The binder covered a patch of phosphopantetheine adenylyltransferase from Sphingobacteriales where an exposed strand edge lies between helices, with hydrophobic side chains bordered by charged ones. All structures and binding effects described here were computed, not measured, and may be mistaken.

Target sequence: MKIALFPGSFDPITKAHVDILERSMSLFDKIYIGIGINGNKKPHLEPETRLEMIKAVFGKDPKIEVLTYEGLTIEFCKQLKAKYMIRGIRTVSDFEYEKAISQMNHALEPEIESIFILSKPGYSSISSTIVRDILRHGGKVEKFVPPAAMPFLKVNS

Starting sequence of the 64-residue minibinder: RIRVWVSIYPLMPGLIMVRQDVLNPDGWIMTILYIFPKTSSLDEILRVTRELLGQDAIVEVIPN

Here is the predicted structure of the unmutated complex.
Amino acid sequence: MKIALFPGSFDPITKAHVDILERSMSLFDKIYIGIGINGNKKPHLEPETRLEMIKAVFGKDPKIEVLTYEGLTIEFCKQLKAKYMIRGIRTVSDFEYEKAISQMNHALEPEIESIFILSKPGYSSISSTIVRDILRHGGKVEKFVPPAAMPFLKVNS
Amino acid sequence: RIRVWVSIYPLMPGLIMVRQDVLNPDGWIMTILYIFPKTSSLDEILRVTRELLGQDAIVEVIPN
Repeated sequence: MKIALFPGSFDPITKAHVDILERSMSLFDKIYIGIGINGNKKPHLEPETRLEMIKAVFGKDPKIEVLTYEGLTIEFCKQLKAKYMIRGIRTVSDFEYEKAISQMNHALEPEIESIFILSKPGYSSISSTIVRDILRHGGKVEKFVPPAAMPFLKVNS
Repeated sequence: RIRVWVSIYPLMPGLIMVRQDVLNPDGWIMTILYIFPKTSSLDEILRVTRELLGQDAIVEVIPN
């Protein structure tokens, strides 16, 4: 049984995240979407809001389960018995940063495989950071987020 | 049957990057990257590739 964890803050979930997940679904029997909680940072959206937002996006898919977690992602991956950790990347530059993290995770848990999935052309500029910046300046984000996420995205909510 | 082209690149001392350009029979395309120890054999890389993509995947190694 092939089980994967797709970790992230998802603050908010974007069309780039959805693209990665939709293209991954045929490779795995189960995918956990792990919402990482960092108690040292103030999120744009509360964890509960992010959970409900992602459930609205993927609602009926039996392969998808959405969970929150704290602590090391690699330990959560082990707890779930997931052999694969999915990371989305936009560019080769993103991969250079991710390689150091992957090397550390492999040393801790060599049986867990980190795989990096490159975004579609045209999605390489989409990130949660950019979406949050647009929202902060009163801009529209419909082009960057899945439609089911839009009700959850309000300035100052 | 999934088709995959496997390319292997140096990454840093002791590590290689394995790139998989995947073509699903439905026509969608995906690029997957992962990191292996430089000492990894081609047989091990192909075994991991088929474990993810299916044992009947059509695998072609791009020489470099």

At the start, the binder's third strand paired with the target's strand edge, Thr31 and Leu33 forming backbone hydrogen bonds with target Leu118 and Phe116. Binder Leu11, Met17, Leu33 and Ile35 gathered around target Phe95, while Leu52, on the binder's helix, lay against target Phe28 and Tyr84. This design was the first running best. Below, residues belong to the binder unless assigned to the target.

For isoleucine 2 to arginine, the model expected binding to hold. This loop position had made no stable contact, whereas arginine hydrogen-bonded to both the backbone and side chain of target Ser26. Such bonds compete with water, which may be why they added little. The starting design was retained.

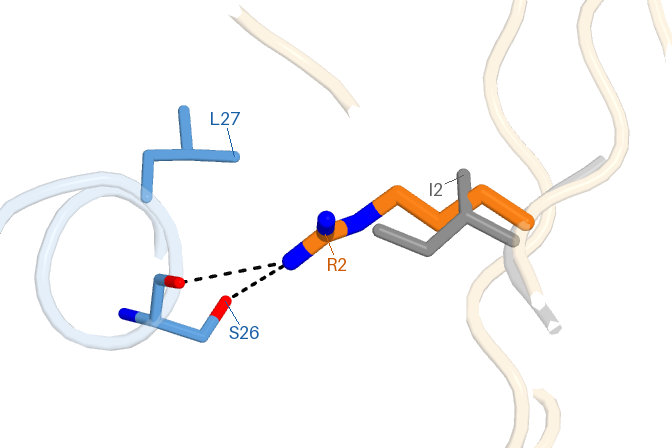
Isoleucine 2 to arginine beside target Ser26 and Leu27, with the old side chain gray, the new one orange and target residues blue. Only one of the repeated predictions is pictured each time, with dashes for its possible hydrogen bonds; the text goes by what most predictions agree on, which may be fewer bonds.

Leucine 11 to tryptophan, leucine 15 to glutamine and tryptophan 28 to lysine: a worse binder, by prediction. On the first and second strands, Leu11 had rested against target Phe95 and Lys99, and Leu15 against target Gln103; on the third, Trp28 had grazed target Arg23. The variant could not be placed reliably and was dropped. Crowding at position 11 or charge repulsion at position 28 was possible, but neither was isolated.

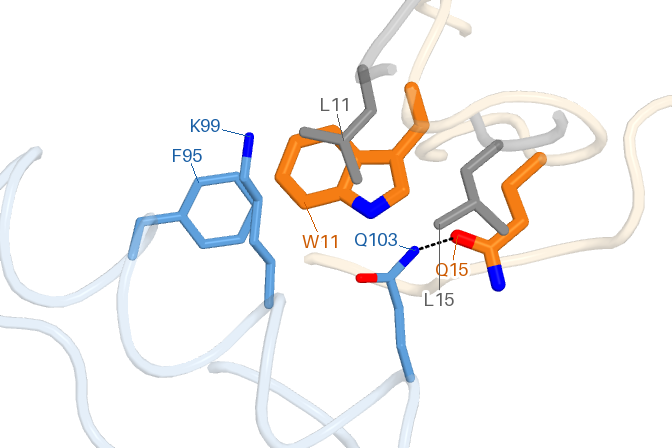
Leucine 11 to tryptophan and leucine 15 to glutamine, with target Phe95, Lys99 and Gln103.

Swapped into the running best, isoleucine 2 to arginine with tyrosine 34 to arginine greatly boosted predicted binding. Arg2 again bonded to target Ser26. On the third strand, Tyr34 had leaned on target Ile115, whereas Arg34 formed a salt bridge with target Glu113. Elsewhere, Ile35 reached target Phe116, the Glu51 backbone bonded to target Lys2, and Ile32 lost its packing against target Ile115. Since Arg2 alone had made little difference, the new charge pair probably drove the gain, perhaps with its help. This variant became the running best.

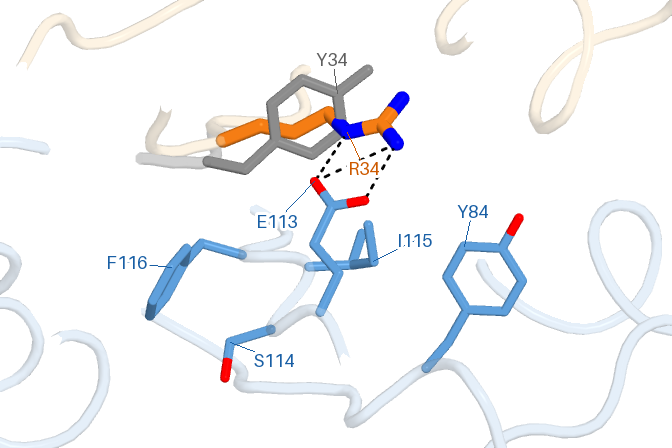
Tyrosine 34 to arginine, with target Tyr84, Glu113 and Ile115.

For leucine 11 to glutamate with isoleucine 35 to leucine, the model expected binding to fall. Glu11 gave up leucine's contacts with target Phe95 and Lys99 and brought a negative charge near target Glu96. On the third strand, Leu35 kept target Lys99 and Phe116 but also lost target Phe95. Repulsion and poorer coverage of that ring could both have contributed, and neither change was kept.

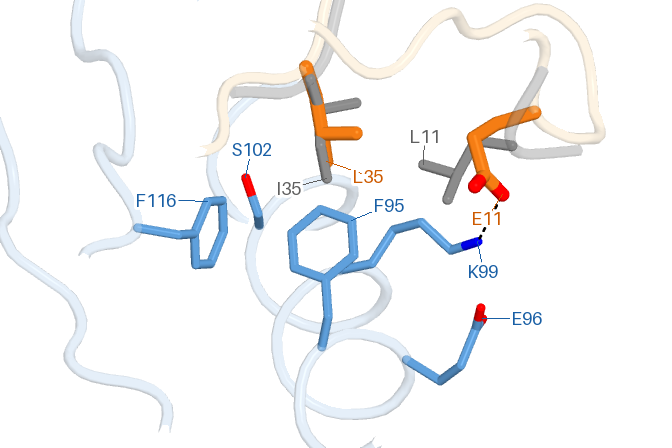
Isoleucine 35 to leucine and leucine 11 to glutamate, with target Phe95, Glu96, Lys99 and Phe116.

Glutamate 51 to leucine: a weaker binder in the model. This helix position bonded to target Lys2 through its backbone with either side chain, so the contacts did not explain the loss. Glutamate had paired with target Lys83 in the starting design, and leucine may have suited those charged surroundings less well. Glu51 stayed.

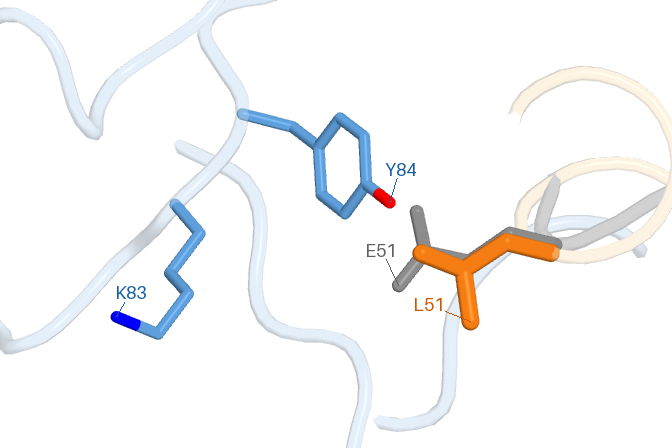
Glutamate 51 to leucine, with target Lys83 and Tyr84.

Introduced into the running best, methionine 12 to serine and valine 48 to arginine strengthened predicted binding. Met12, on the first strand, had only brushed target Gln103, and serine remained marginal near target Lys99 and Gln103. On the helix, Val48 had lacked a lasting contact, but the longer, positive Arg48 formed a salt bridge with target Glu113. That bridge was a plausible explanation, although the changes were not tested separately. Both were carried forward.

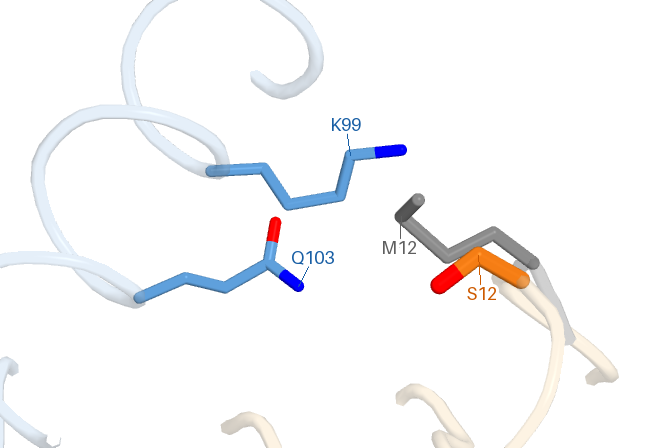
Methionine 12 to serine, with target Lys99 and Gln103.

For threonine 31 to isoleucine, binding was expected to stay level. Both of these beta-branched residues suit a strand, and both lay against target Leu118 and kept the backbone hydrogen bond to it. The threonine hydroxyl therefore seemed dispensable. The running best was unchanged.

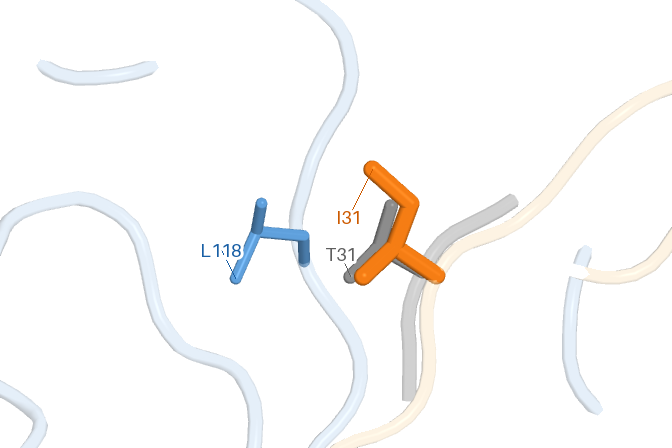
Threonine 31 to isoleucine, with target Leu118.

Leucine 15 to aspartate, glutamine 20 to leucine and tryptophan 28 to glutamate: no appreciable change in predicted binding. Asp15 replaced leucine's packing against target Gln103 with a hydrogen bond, and position 20, also on the second strand, had no persistent contact in either form. Glu28 only skimmed target Arg23, on which tryptophan had rested, and Arg34 lost contact with target Ile115. These shifts were either minor or offset one another, and the variant was not kept.

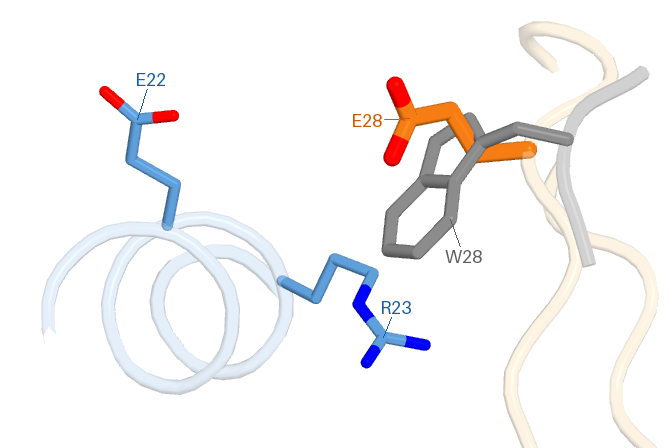
Tryptophan 28 to glutamate, with target Glu22 and Arg23.

Placed in the running best, glutamate 51 to arginine and leucine 52 to arginine severely impaired modelled binding. Glu51 had formed a salt bridge with target Lys83, Leu52 had nestled among target Phe28, Tyr84 and Ile115, and both backbones had bonded to target Lys2. No dependable arrangement emerged for the variant, which was discarded. Positive charges were probably a poor match for a hydrophobic site flanked by lysines.

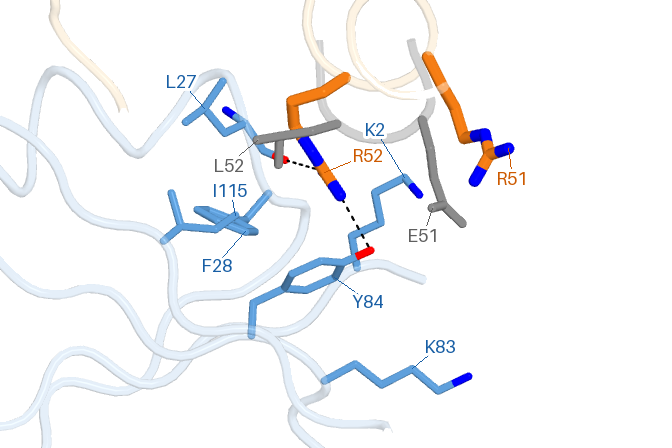
Leucine 52 to arginine and glutamate 51 to arginine, with target Lys2, Phe28, Lys83, Tyr84 and Ile115.

For methionine 30 to phenylalanine with leucine 33 to lysine, the model expected binding to fall sharply. On the third strand, Met30 had lain along target Arg23, and Leu33 had contacted target Ile89, Val92 and Phe95 while pairing with the backbone of target Phe116. The variant's position was uncertain, and it was rejected. Burying lysine among hydrophobic groups would be costly, though the rigid ring at position 30 might also have interfered.

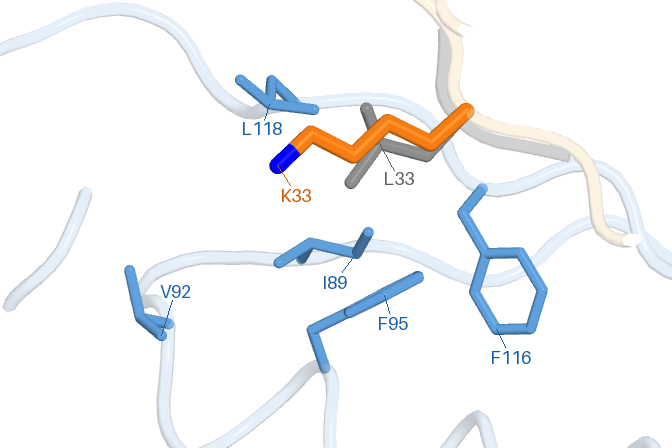
Leucine 33 to lysine, with target Ile89, Val92, Phe95 and Phe116.

Arginine 2 to methionine and arginine 34 to asparagine: a far worse predicted binder. Met2 exchanged the hydrogen bonds to target Ser26 for contact with target Leu27. The short, neutral Asn34 lost both the salt bridge to target Glu113 and the contact with target Ile115, scarcely reaching target Ser114. Leu53 gained target Leu27, but Leu33 lost target Ile89 and Ile35 lost target Phe116, suggesting a loosened third strand. The running best stood.

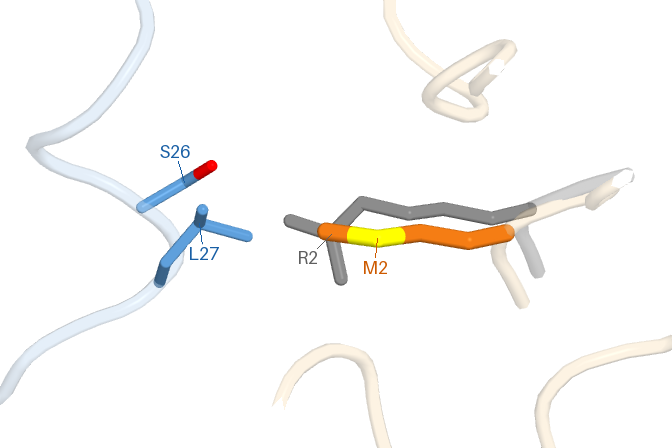
Arginine 2 to methionine, with target Ser26 and Leu27.

Swapped into the running best, glutamate 51 to aspartate left computed binding essentially unaltered. The shorter acid kept the backbone bond to target Lys2 but no longer formed the salt bridge with target Lys83, implying that this bridge contributed little. Glutamate was retained.

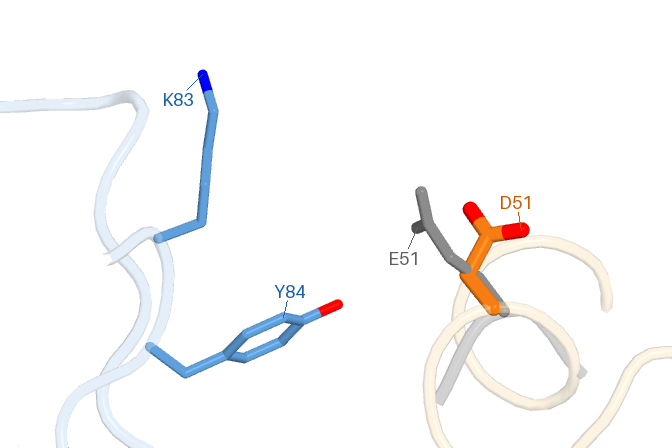
Glutamate 51 to aspartate, with target Lys83 and Tyr84.

For tryptophan 28 to glutamate, isoleucine 29 to glutamate and glutamate 51 to proline, the model expected binding to hold. Glu28 lost tryptophan's contact with target Arg23, and its strand neighbour Glu29 merely brushed that arginine, to which the Ile29 backbone had bonded. Pro51 gave up the bonds to target Lys2 and Lys83, keeping only faint contact with the former. These interactions appeared expendable, unless opposing effects cancelled. The variant was set aside.

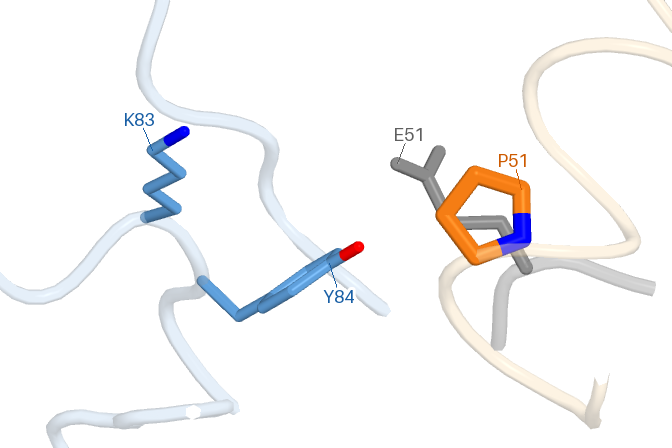
Glutamate 51 to proline, with target Lys83 and Tyr84.

Serine 12 to alanine, methionine 30 to glutamate and glutamate 51 to aspartate: a much poorer binder, as computed. The variant had no trustworthy placement and was dropped. Ser12 had hardly engaged the target and Asp51 alone had been tolerated, so suspicion fell on Glu30, without proof. Although Met30 had rested on target Arg23, it also lay near target Leu27 and Ile117, where a carboxylate might be unfavorably shielded from water.

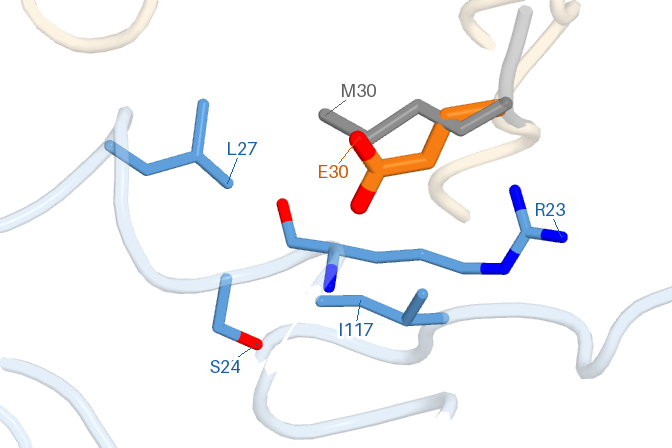
Methionine 30 to glutamate, with the variant laid onto the earlier design's pose beside target Arg23, Ser24, Leu27 and Ile117.

Made in the running best, isoleucine 29 to glutamate improved predicted binding. Both residues bonded to target Arg23 through the backbone, so direct contacts offered no explanation. An acid may have suited an exposed site near a positive residue, although the same change had brought no net gain alongside Glu28 and Pro51. This variant became the running best.

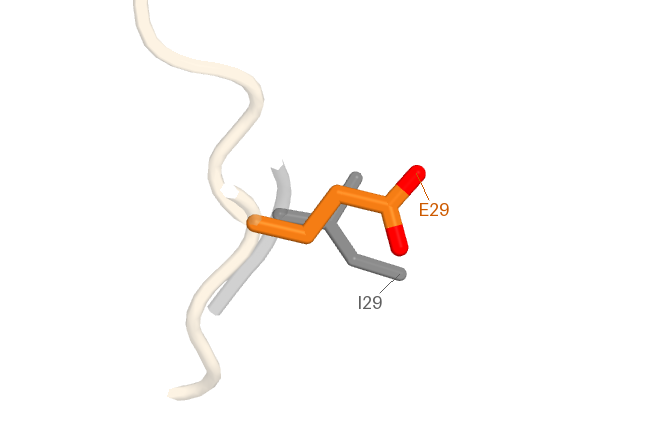
Isoleucine 29 to glutamate, with no target residue close enough to be drawn.

For methionine 17 to asparagine with isoleucine 32 to valine, binding was expected to drop steeply. On the second strand, Asn17 still met target Phe95, but with a shorter, polar side chain. On the third, Val32 kept light contacts with target Ile115 and Phe116 while losing those with target Leu27 and Ile117. The Glu51 backbone bond to target Lys2 also disappeared. Thinner hydrophobic coverage was a possible cause, though the contacts only partly explained so large a loss. Neither change was kept.

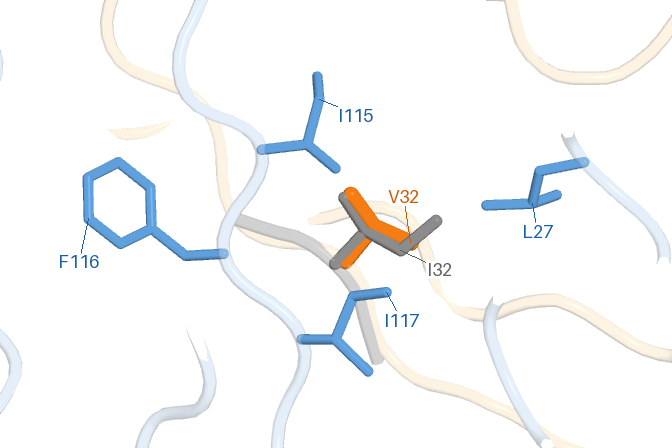
Isoleucine 32 to valine, with target Leu27, Ile115, Phe116 and Ile117.

Arginine 2 to methionine, tryptophan 28 to glutamate and glutamate 29 to lysine: a better binder, by prediction. Met2 settled against target Ser26 and Leu27 in place of arginine's hydrogen bonds. Glu28 traded tryptophan's packing against target Arg23 for glancing contacts with target Arg23 and Lys120, and Lys29 lost the backbone bond to that arginine. Nonpolar contact at position 2 may have helped, but no change could be credited alone. All three entered the running best.

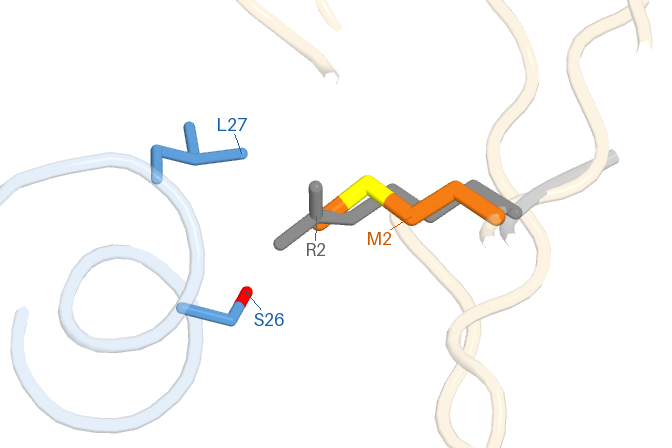
Arginine 2 to methionine, with target Ser26 and Leu27.

Introduced into the running best, arginine 34 to lysine, leucine 52 to tyrosine and leucine 53 to proline greatly impaired predicted binding. Arg34 had engaged target Glu113 and Ile115, Leu52 had sat among target Phe28, Tyr84 and Ile115, and Leu53 had grazed target Lys2 and Leu27. The variant could not be positioned with confidence and was rejected. Lysine's shorter reach, tyrosine's bulk or distortion of the helix by proline could each have mattered.

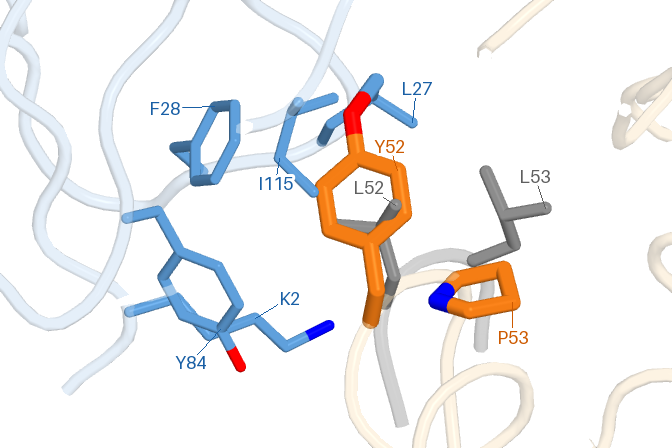
Leucine 52 to tyrosine and leucine 53 to proline, with target Lys2, Leu27, Phe28, Tyr84 and Ile115.

For methionine 2 to arginine with arginine 34 to methionine, the model expected binding to fall. Arg2 recovered the hydrogen bonds to target Ser26 but left target Leu27, and Met30 gained contact with target Ile117. Met34 lay against target Glu113 without a salt bridge and lost target Ile115. Replacing Arg34 had now accompanied a decline whichever way position 2 was exchanged, pointing to the value of this arginine. The variant was not kept.

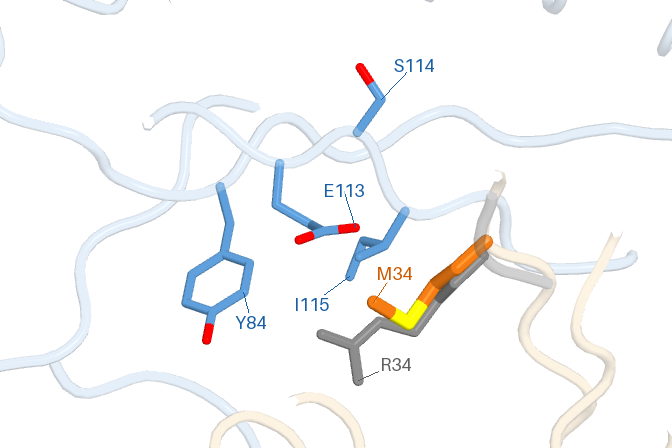
Arginine 34 to methionine, with target Tyr84, Glu113 and Ile115.

The best design overall differed from the start by Met2, Ser12, Glu28, Lys29, Arg34 and Arg48. It had a confidently modelled interface and was predicted to bind far better than the starting design.

Final sequence: RMRVWVSIYPLSPGLIMVRQDVLNPDGEKMTILRIFPKTSSLDEILRRTRELLGQDAIVEVIPN

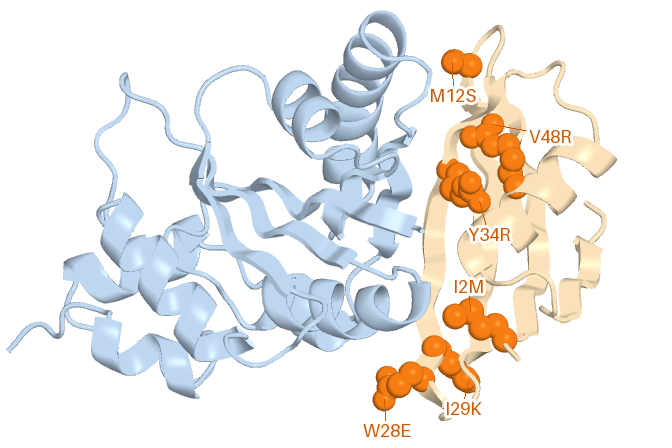
The whole final complex, with the target pale blue, the binder pale orange and side chains differing from the start as orange spheres.

The predictions favored a binder that paired its backbone at positions 31 and 33 with target Leu118 and Phe116 and surrounded that pairing with hydrophobic side chains. Leu11, Met17 and Leu33 covered target Phe95, Ile35 met target Lys99 and Phe116, Met30 lay on target Arg23 and Leu27, and Leu52 fitted among target Phe28, Tyr84 and Ile115. They also favored long, positive side chains beside target Glu113, supplied by arginines at positions 34 and 48, with the stronger evidence for position 34. Positions 2, 12, 15, 28 and 29 accepted varied chemistry. Although most changes were assessed in groups, the predictions argued against charge at positions 11, 30, 33 and 52, large rings at positions 11, 30 and 52, shortening positions 17 and 32 together, leucine at position 51, and giving up Arg34.